Client: The target is an integrase family protein from Pseudomonas, possibly just one domain of it: MALSDTTVRQVRITGNDYTVGDTDGLALNVTARGGKNWRFRYYWAGVQKRMSLGSYRQISLKEARARRDEARALVAQGINPYEHHKQQRGWNITRLQTSMWSHFPNFP

The starting design is an 80-residue minibinder: SLSPMEQLMVLYRQIMKNVDKLSFLPLQGMMESKEAQDFMARMDKLGKAGDLEGMVKAMKKFLKFVKKVVEASKDFVDIQ

In silico complex, binder last:
Amino acid sequence: MALSDTTVRQVRITGNDYTVGDTDGLALNVTARGGKNWRFRYYWAGVQKRMSLGSYRQISLKEARARRDEARALVAQGINPYEHHKQQRGWNITRLQTSMWSHFPNFP
Amino acid sequence: SLSPMEQLMVLYRQIMKNVDKLSFLPLQGMMESKEAQDFMARMDKLGKAGDLEGMVKAMKKFLKFVKKVVEASKDFVDIQ
Repeated sequence: MALSDTTVRQVRITGNDYTVGDTDGLALNVTARGGKNWRFRYYWAGVQKRMSLGSYRQISLKEARARRDEARALVAQGINPYEHHKQQRGWNITRLQTSMWSHFPNFP
Repeated sequence: SLSPMEQLMVLYRQIMKNVDKLSFLPLQGMMESKEAQDFMARMDKLGKAGDLEGMVKAMKKFLKFVKKVVEASKDFVDIQ
């Protein structure tokens, strides 16, 4: 049931999209062309949801598990982790905009 | 030729057009980078000094950086 680093490195390219599960909702999605992407599955209001946690090229199994655990904690708190990410994205955009315009009080 | 303020407006729109291409994870990584932190610090300093030409230069440099981040993160898919 749990993945290993060896399994993740050695996944087969099959010409079809498929997933290989870890524990607690984490899975590796393998695309038809061999792309490897971390996904987290969770239930929200009785509906199964999935969200991206990043690509295997950029983050390891250990990092993916840490991100899975963070998202699980949000679910336990009644916070939708996908919506939380969208809100944090909005905050980052606002921070950047403010850095460019904070000294121009009459900007349209 | 464009005034410094007009250049800032054009550069702002170009930066935001590129930032809008980034989903949460690549944007978060960019905001935590030294390049973005240095940019924000420089803009605060230059804005306080009223140095519009300096701000134009800083924004041009940052636009190049944002474009690199966009290119490096083309394969990210944000799904629900």

How does it sit?

Consultant: All structures and binding verdicts here come from computation, not measurement. The binder's four helices gather around the target's helical stretch from H85 to W101 and the loop beyond. Binder Y12 hydrogen-bonds to target Q97, while I15, V19, F39 and F62 cover target L96 and M100. The binder's tail reaches the target's strands around R39 and S52.

Client: The first candidate has L to K at position 27, M to L at position 59 and F to Y at position 76. The old residues touch target N92 and I93, M100, and G54, respectively.

Consultant: Predicted binding is sharply reduced, and no reliable pose emerges. A charge beside the target's hydrophobic I93 may be costly, but the replacements can't be judged separately.

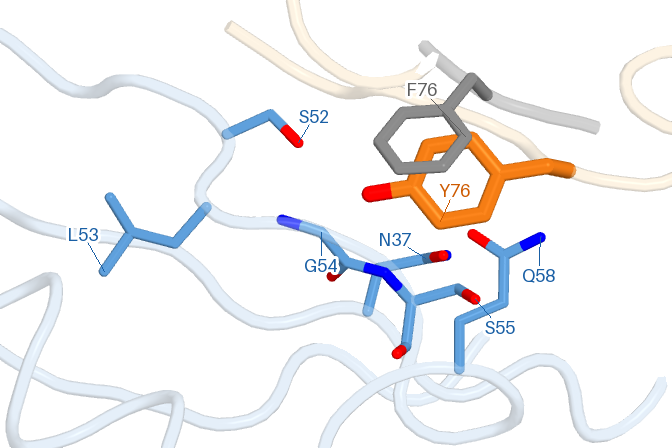
F to Y at position 76, overlaid on the earlier pose near target S52, L53 and G54, with old side chain gray, new orange and target residues blue. These views use one predicted model apiece and draw its polar contacts as dashes; the text counts only contacts that most of the models share.

Client: What about L to G at position 22, where the binder's backbone hydrogen-bonds to target R89?

Consultant: That alone greatly reduces predicted binding and leaves the placement uncertain. Glycine can make the same backbone bond, so I suspect its flexibility unsettles the loop.

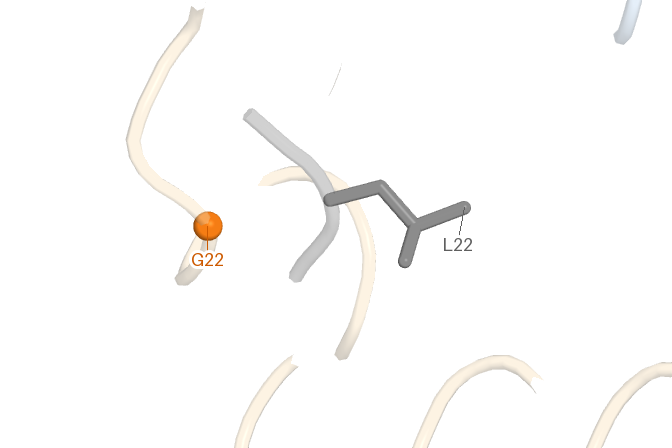
L to G at position 22, with no target residue close enough to show.

Client: Next are V to M at position 19, L to T at position 25 and I to Q at position 79. V19 meets target L96, L25 meets L53, and I79 meets R39, R50 and M51.

Consultant: Predicted binding is again heavily reduced, without a trustworthy pose. Making positions 25 and 79 polar could weaken their packing, though crowding at position 19 is also possible.

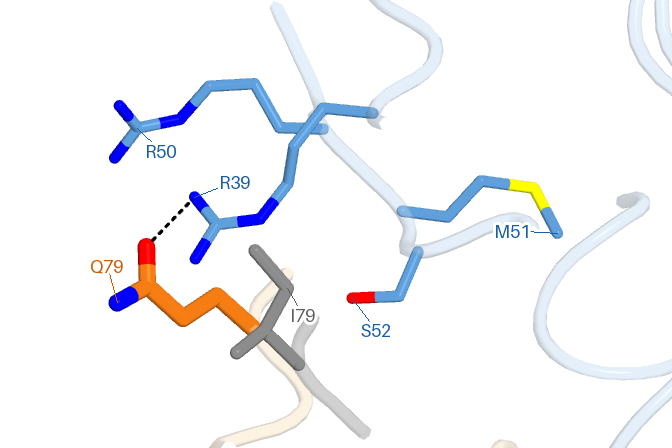
I to Q at position 79, near target R39, R50, M51 and S52.

Client: And M to V at position 59, which rests against target M100?

Consultant: Predicted binding is essentially unchanged. Valine makes no consistent contact, and binder Y12 moves its hydrogen bond from target Q97 to the M100 backbone. This methionine seems dispensable.

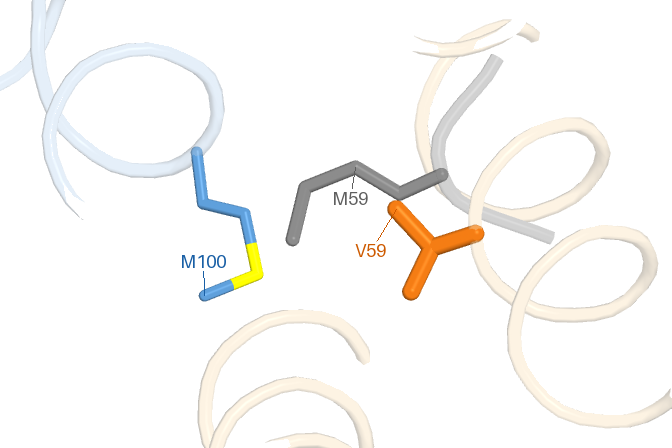
M to V at position 59, beside target M100.

Client: Suppose we combine F to M at position 24, A to T at position 72 and D to Y at position 78. F24 lies along target H85, Q88 and R89; A72 grazes Q58, and D78 grazes S52 and Y82.

Consultant: This candidate has reduced predicted binding. Methionine trades target Q88 for Y82, and the other two stay peripheral. A flat ring may suit that helix face better, though this isn't isolated.

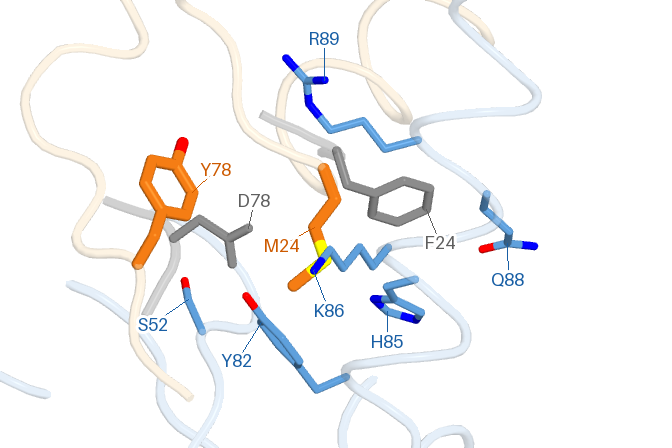
F to M at position 24 and D to Y at position 78, with target S52, Y82, H85 and R89.

Client: How does L to Y at position 25 fare? The leucine packs against target L53.

Consultant: Predicted binding is improved, making this the current lead. Tyrosine keeps target L53 and also reaches R67 and H85. Its broad ring probably bridges the strand and neighboring helices, offering a good surface for arginine and histidine.

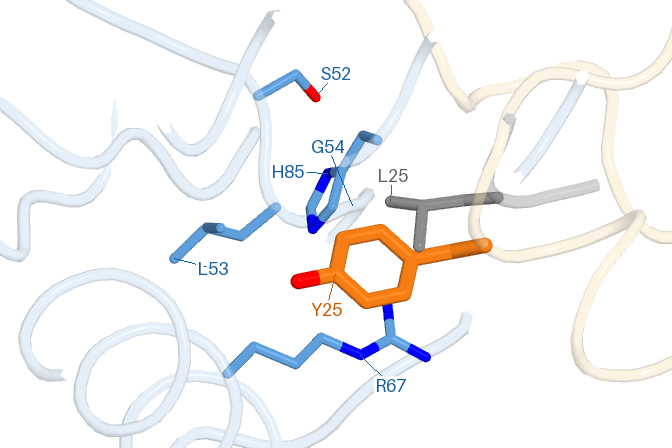
L to Y at position 25, among target L53, R67 and H85.

Client: On that lead, take F to Y at position 24, Q to F at position 28 and M to F at position 30. F24 contacts target H85 and Q88, while Q28 brushes N92 and M30 brushes L96.

Consultant: Predicted binding stays about the same, so the lead stands. Tyrosine keeps those contacts, and neither phenylalanine gains a real hold. Extra rings seem to offer little at these edges.

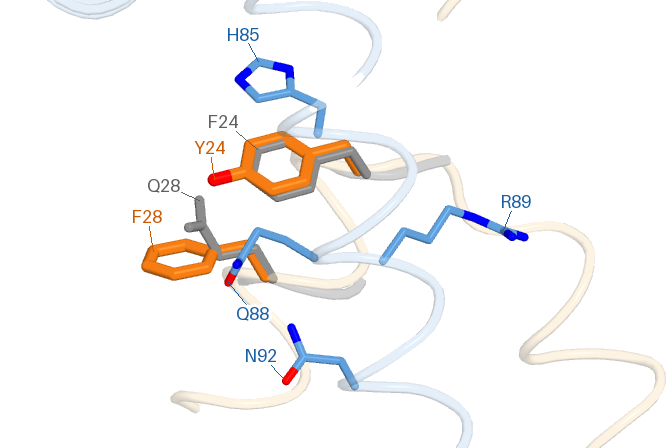
F to Y at position 24 and Q to F at position 28, near target H85, Q88 and N92.

Client: What of M to L at position 55, against target F104?

Consultant: It leaves predicted binding effectively unchanged. Leucine also packs against that ring, suggesting either hydrophobic side chain serves.

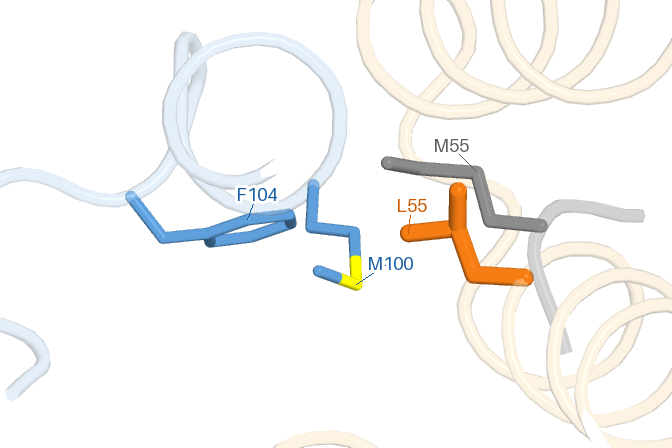
M to L at position 55, near target M100 and F104.

Client: Now Y to H at position 12, G to Q at position 47 and I to F at position 79. Y12 bonds to target Q97 and covers M100, W101 and F107. G47 skims H103, and I79 touches R39, R50 and M51.

Consultant: Together they reduce predicted binding. Histidine bonds to target W101 instead of Q97, and glutamine bonds to the backbone around S99 to H103. Phenylalanine loses the isoleucine's strand contacts, which may outweigh the added bonds.

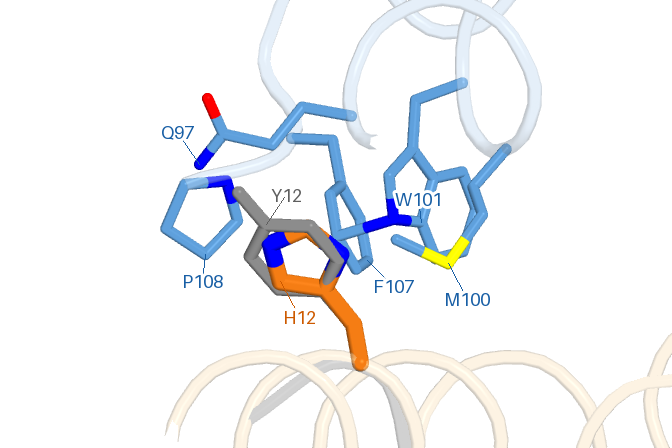
Y to H at position 12, with the old binder overlaid on the new pose, near target Q97, M100 and W101.

Client: Consider S to A at position 23, G to Y at position 47 and K to M at position 48. S23 is marginally in touch with target R89, the other two with H103.

Consultant: Predicted binding is about unchanged. Tyrosine settles against target H103 and F104, alanine stays marginal, and methionine finds no stable partner. The added packing brings no evident net benefit.

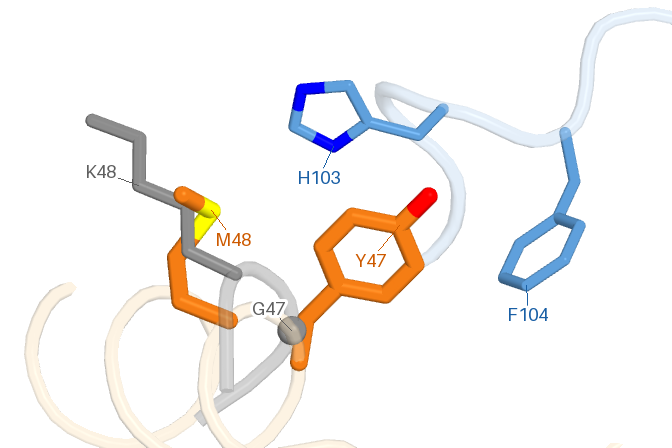
G to Y at position 47 and K to M at position 48, by target H103 and F104.

Client: What about M to P at position 9, Y to F at position 25 and F to V at position 39? M9 touches target F107; Y25 touches L53, R67 and H85; F39 touches L96 and M100.

Consultant: There is no clear change in predicted binding. Proline meets target F107 and P108, and valine loses contact. Phenylalanine retains the tyrosine's partners, so the ring probably matters more than the hydroxyl.

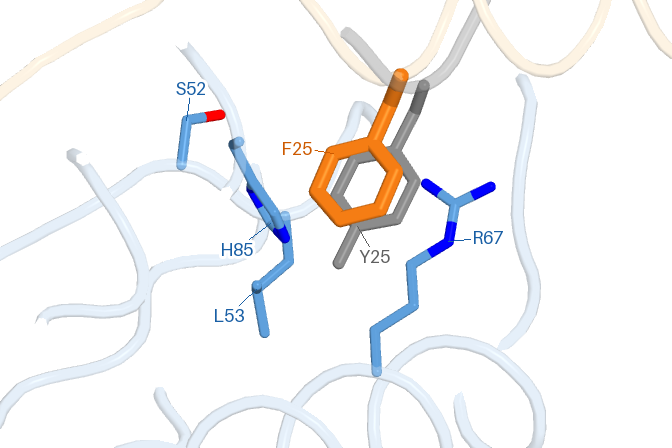
Y to F at position 25, beside target L53, R67 and H85.

Client: Then come M to A at position 43, D to E at position 78 and Q to L at position 80. M43 covers target M100, D78 grazes S52 and Y82, and Q80 bonds to Y42 and touches K49 and Y82.

Consultant: Predicted binding is reduced. Alanine only brushes target S99, and both tail residues disengage. Lost hydrophobic cover and leucine's inability to form a side-chain hydrogen bond are both plausible causes.

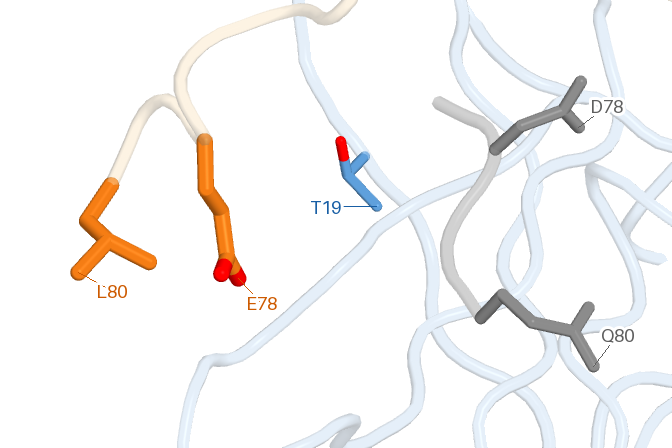
Q to L at position 80 and D to E at position 78, with the old binder overlaid on the new pose, near target T19.

Client: Another has F to L at position 39, K to R at position 48 and I to M at position 79. F39 sits on target L96 and M100, K48 skims H103, and I79 meets R39, R50 and M51.

Consultant: The result is reduced predicted binding. Leucine loses contact, arginine lies against target H103, and methionine keeps M51 but swaps R39 and R50 for Y82. Since an earlier candidate tolerates shrinking position 39, I tentatively suspect the tail.

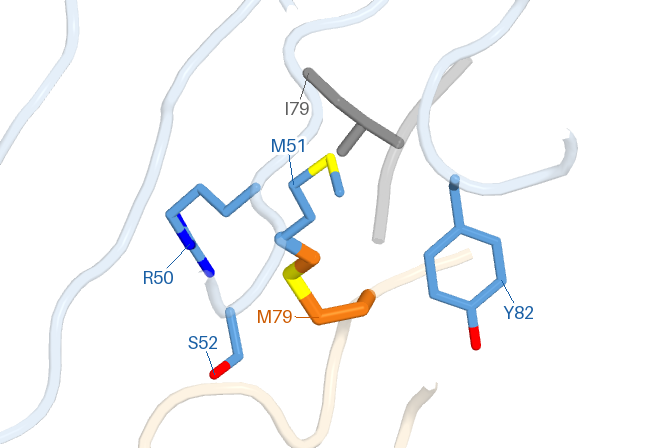
I to M at position 79, with the old binder overlaid on the new pose, near target R50, M51 and Y82.

Client: How about D to R at position 20, Y to V at position 25 and Q to N at position 28? D20 has a backbone bond to target R89, Y25 spans L53, R67 and H85, and Q28 grazes N92.

Consultant: Here predicted binding is reduced. Asparagine gains bonds to target H85, R89 and N92, but valine reaches only L53. Arginine keeps the backbone bond while placing like charges close together. That repulsion or the missing ring could be responsible.

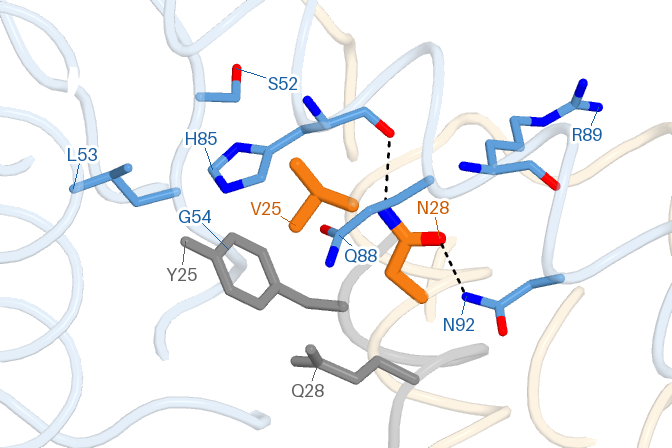
Y to V at position 25 and Q to N at position 28, near target L53, H85, R89 and N92.

Client: Take Y to D at position 12, S to D at position 23 and M to H at position 40. Y12 bonds to target Q97 and covers M100, W101 and F107; S23 brushes R89, and M40 touches S99.

Consultant: These improve predicted binding and become the current lead. The pose shifts: binder D12 keeps the bond to target Q97, D23 bonds to Y82, and H40 bonds to S99 and H103. Pairing polar groups plausibly helps, but no single replacement can take the credit.

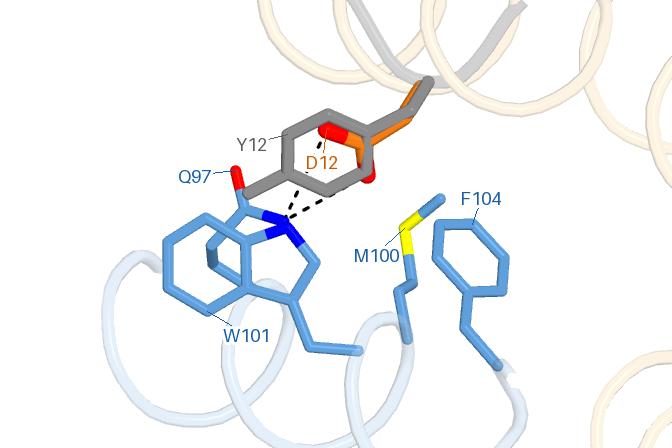
Y to D at position 12, with the old binder overlaid on the new pose, near target Q97, M100 and F104.

Client: From there, what about M to E at position 16, D to N at position 20 and F to A at position 76? M16 lies on target L96 and Q97, D20 forms a salt bridge with R89, and F76 now packs against D17, Y18 and N29.

Consultant: Predicted binding is reduced by a wide margin. Glutamate bonds to target Q97, but binder D12 stops doing so. Asparagine loses the salt bridge, and alanine retains only target D17. Lost packing and charge pairing probably add up.

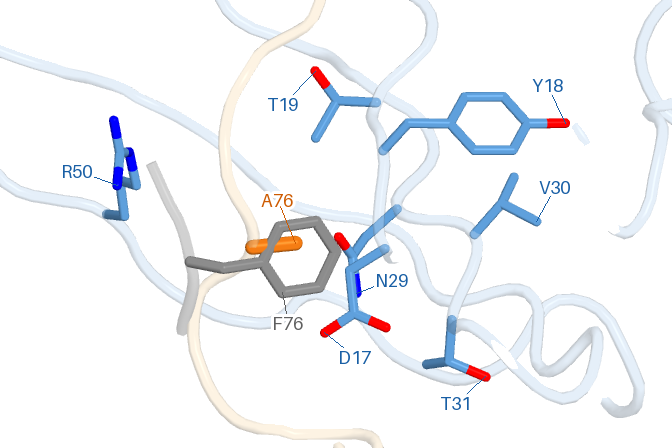
F to A at position 76, near target D17, Y18 and N29.

Client: And Q to N at position 28 alone? The glutamine now just grazes target R67.

Consultant: That reduces predicted binding. Asparagine brushes target N92, and the pose moves, separating binder P26 from target S52 and binder L27 from N92. The weak contacts at position 28 don't explain why.

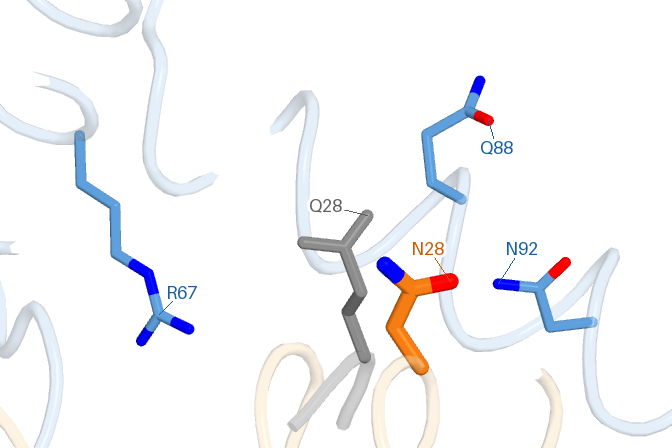
Q to N at position 28, near target R67, Q88 and N92.

Client: Next, K to M at position 48, S to T at position 73 and V to P at position 77. S73 has a backbone bond with target R39; the others lack a consistent partner.

Consultant: Predicted binding is improved, and this becomes the current lead. Methionine packs against target H103, threonine packs and bonds with N37, and proline skims T19 and R50. Proline may stiffen the tail, though the contributions can't be separated, and the same methionine appears in an earlier neutral candidate.

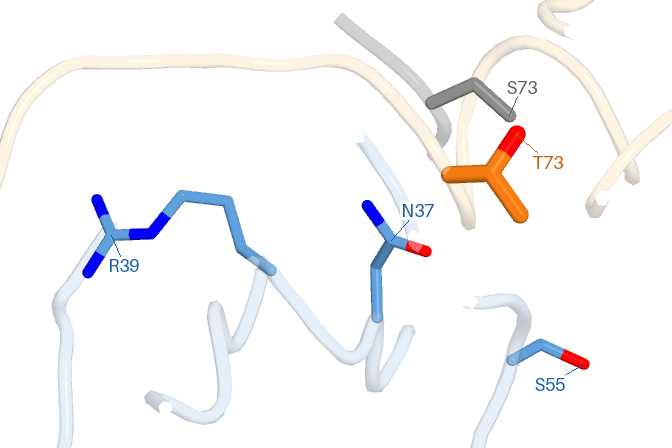
S to T at position 73, near target N37, R39 and S55.

Client: What happens with I to R at position 15, F to W at position 24 and F to L at position 62? I15 covers target M100, F24 lies along H85, Q88 and R89, and F62 meets L96.

Consultant: Predicted binding is greatly reduced, and the pose shifts. Tryptophan keeps the same partners, arginine bonds to the target's L96 backbone, and leucine loses contact. Disrupted hydrophobic cover over L96 and M100 is a likely cause.

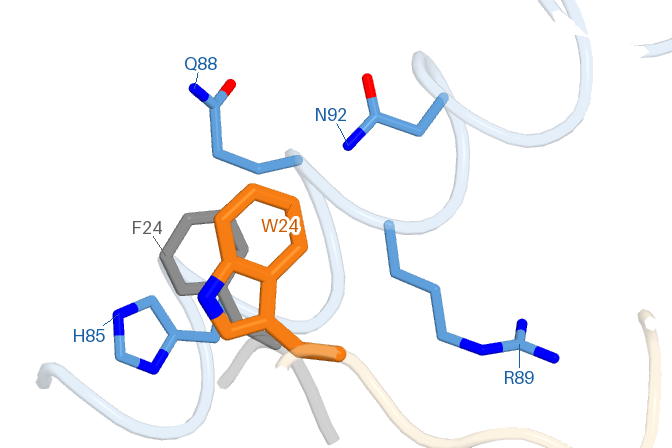
F to W at position 24, against target H85, Q88 and R89.

Client: Which design is best overall?

Consultant: The one carrying Y25, then D12, D23 and H40, then M48, T73 and P77. Its predicted binding is greatly improved over the start, with a confidently modelled interface. Its sequence is: SLSPMEQLMVLDRQIMKNVDKLDFYPLQGMMESKEAQDFHARMDKLGMAGDLEGMVKAMKKFLKFVKKVVEATKDFPDIQ

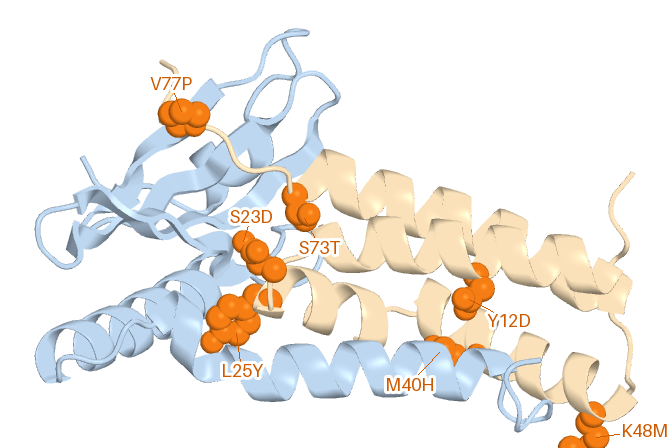
The whole final complex, with target pale blue, binder pale orange and side chains that differ from the start as orange spheres.

Client: So what does this target want?

Consultant: The predictions favor an aromatic ring at binder position 25, spanning target L53, R67 and H85; that is the clearest isolated gain. They also favor hydrophobic side chains at positions 15, 19 and 62 over target L96 and M100, and at position 55 against F104, with phenylalanine or tyrosine at position 24.

Around that packing, they favor polar partners: binder D12 for target Q97 and W101, D20 for R89, D23 for Y82, and H40 for S99. In the tail, binder F76 and I79 lie against target D17 and Y18, while binder D75 and D78 pair with the target's arginines. Most of these preferences rest on grouped replacements or modelled contacts, so they are less certain.

They disfavor glycine at position 22 and asparagine at position 28 and, more tentatively, small residues at position 25, replacing F76 or I79, and putting charges where the binder covers hydrophobic residues at positions 15, 16 and 27.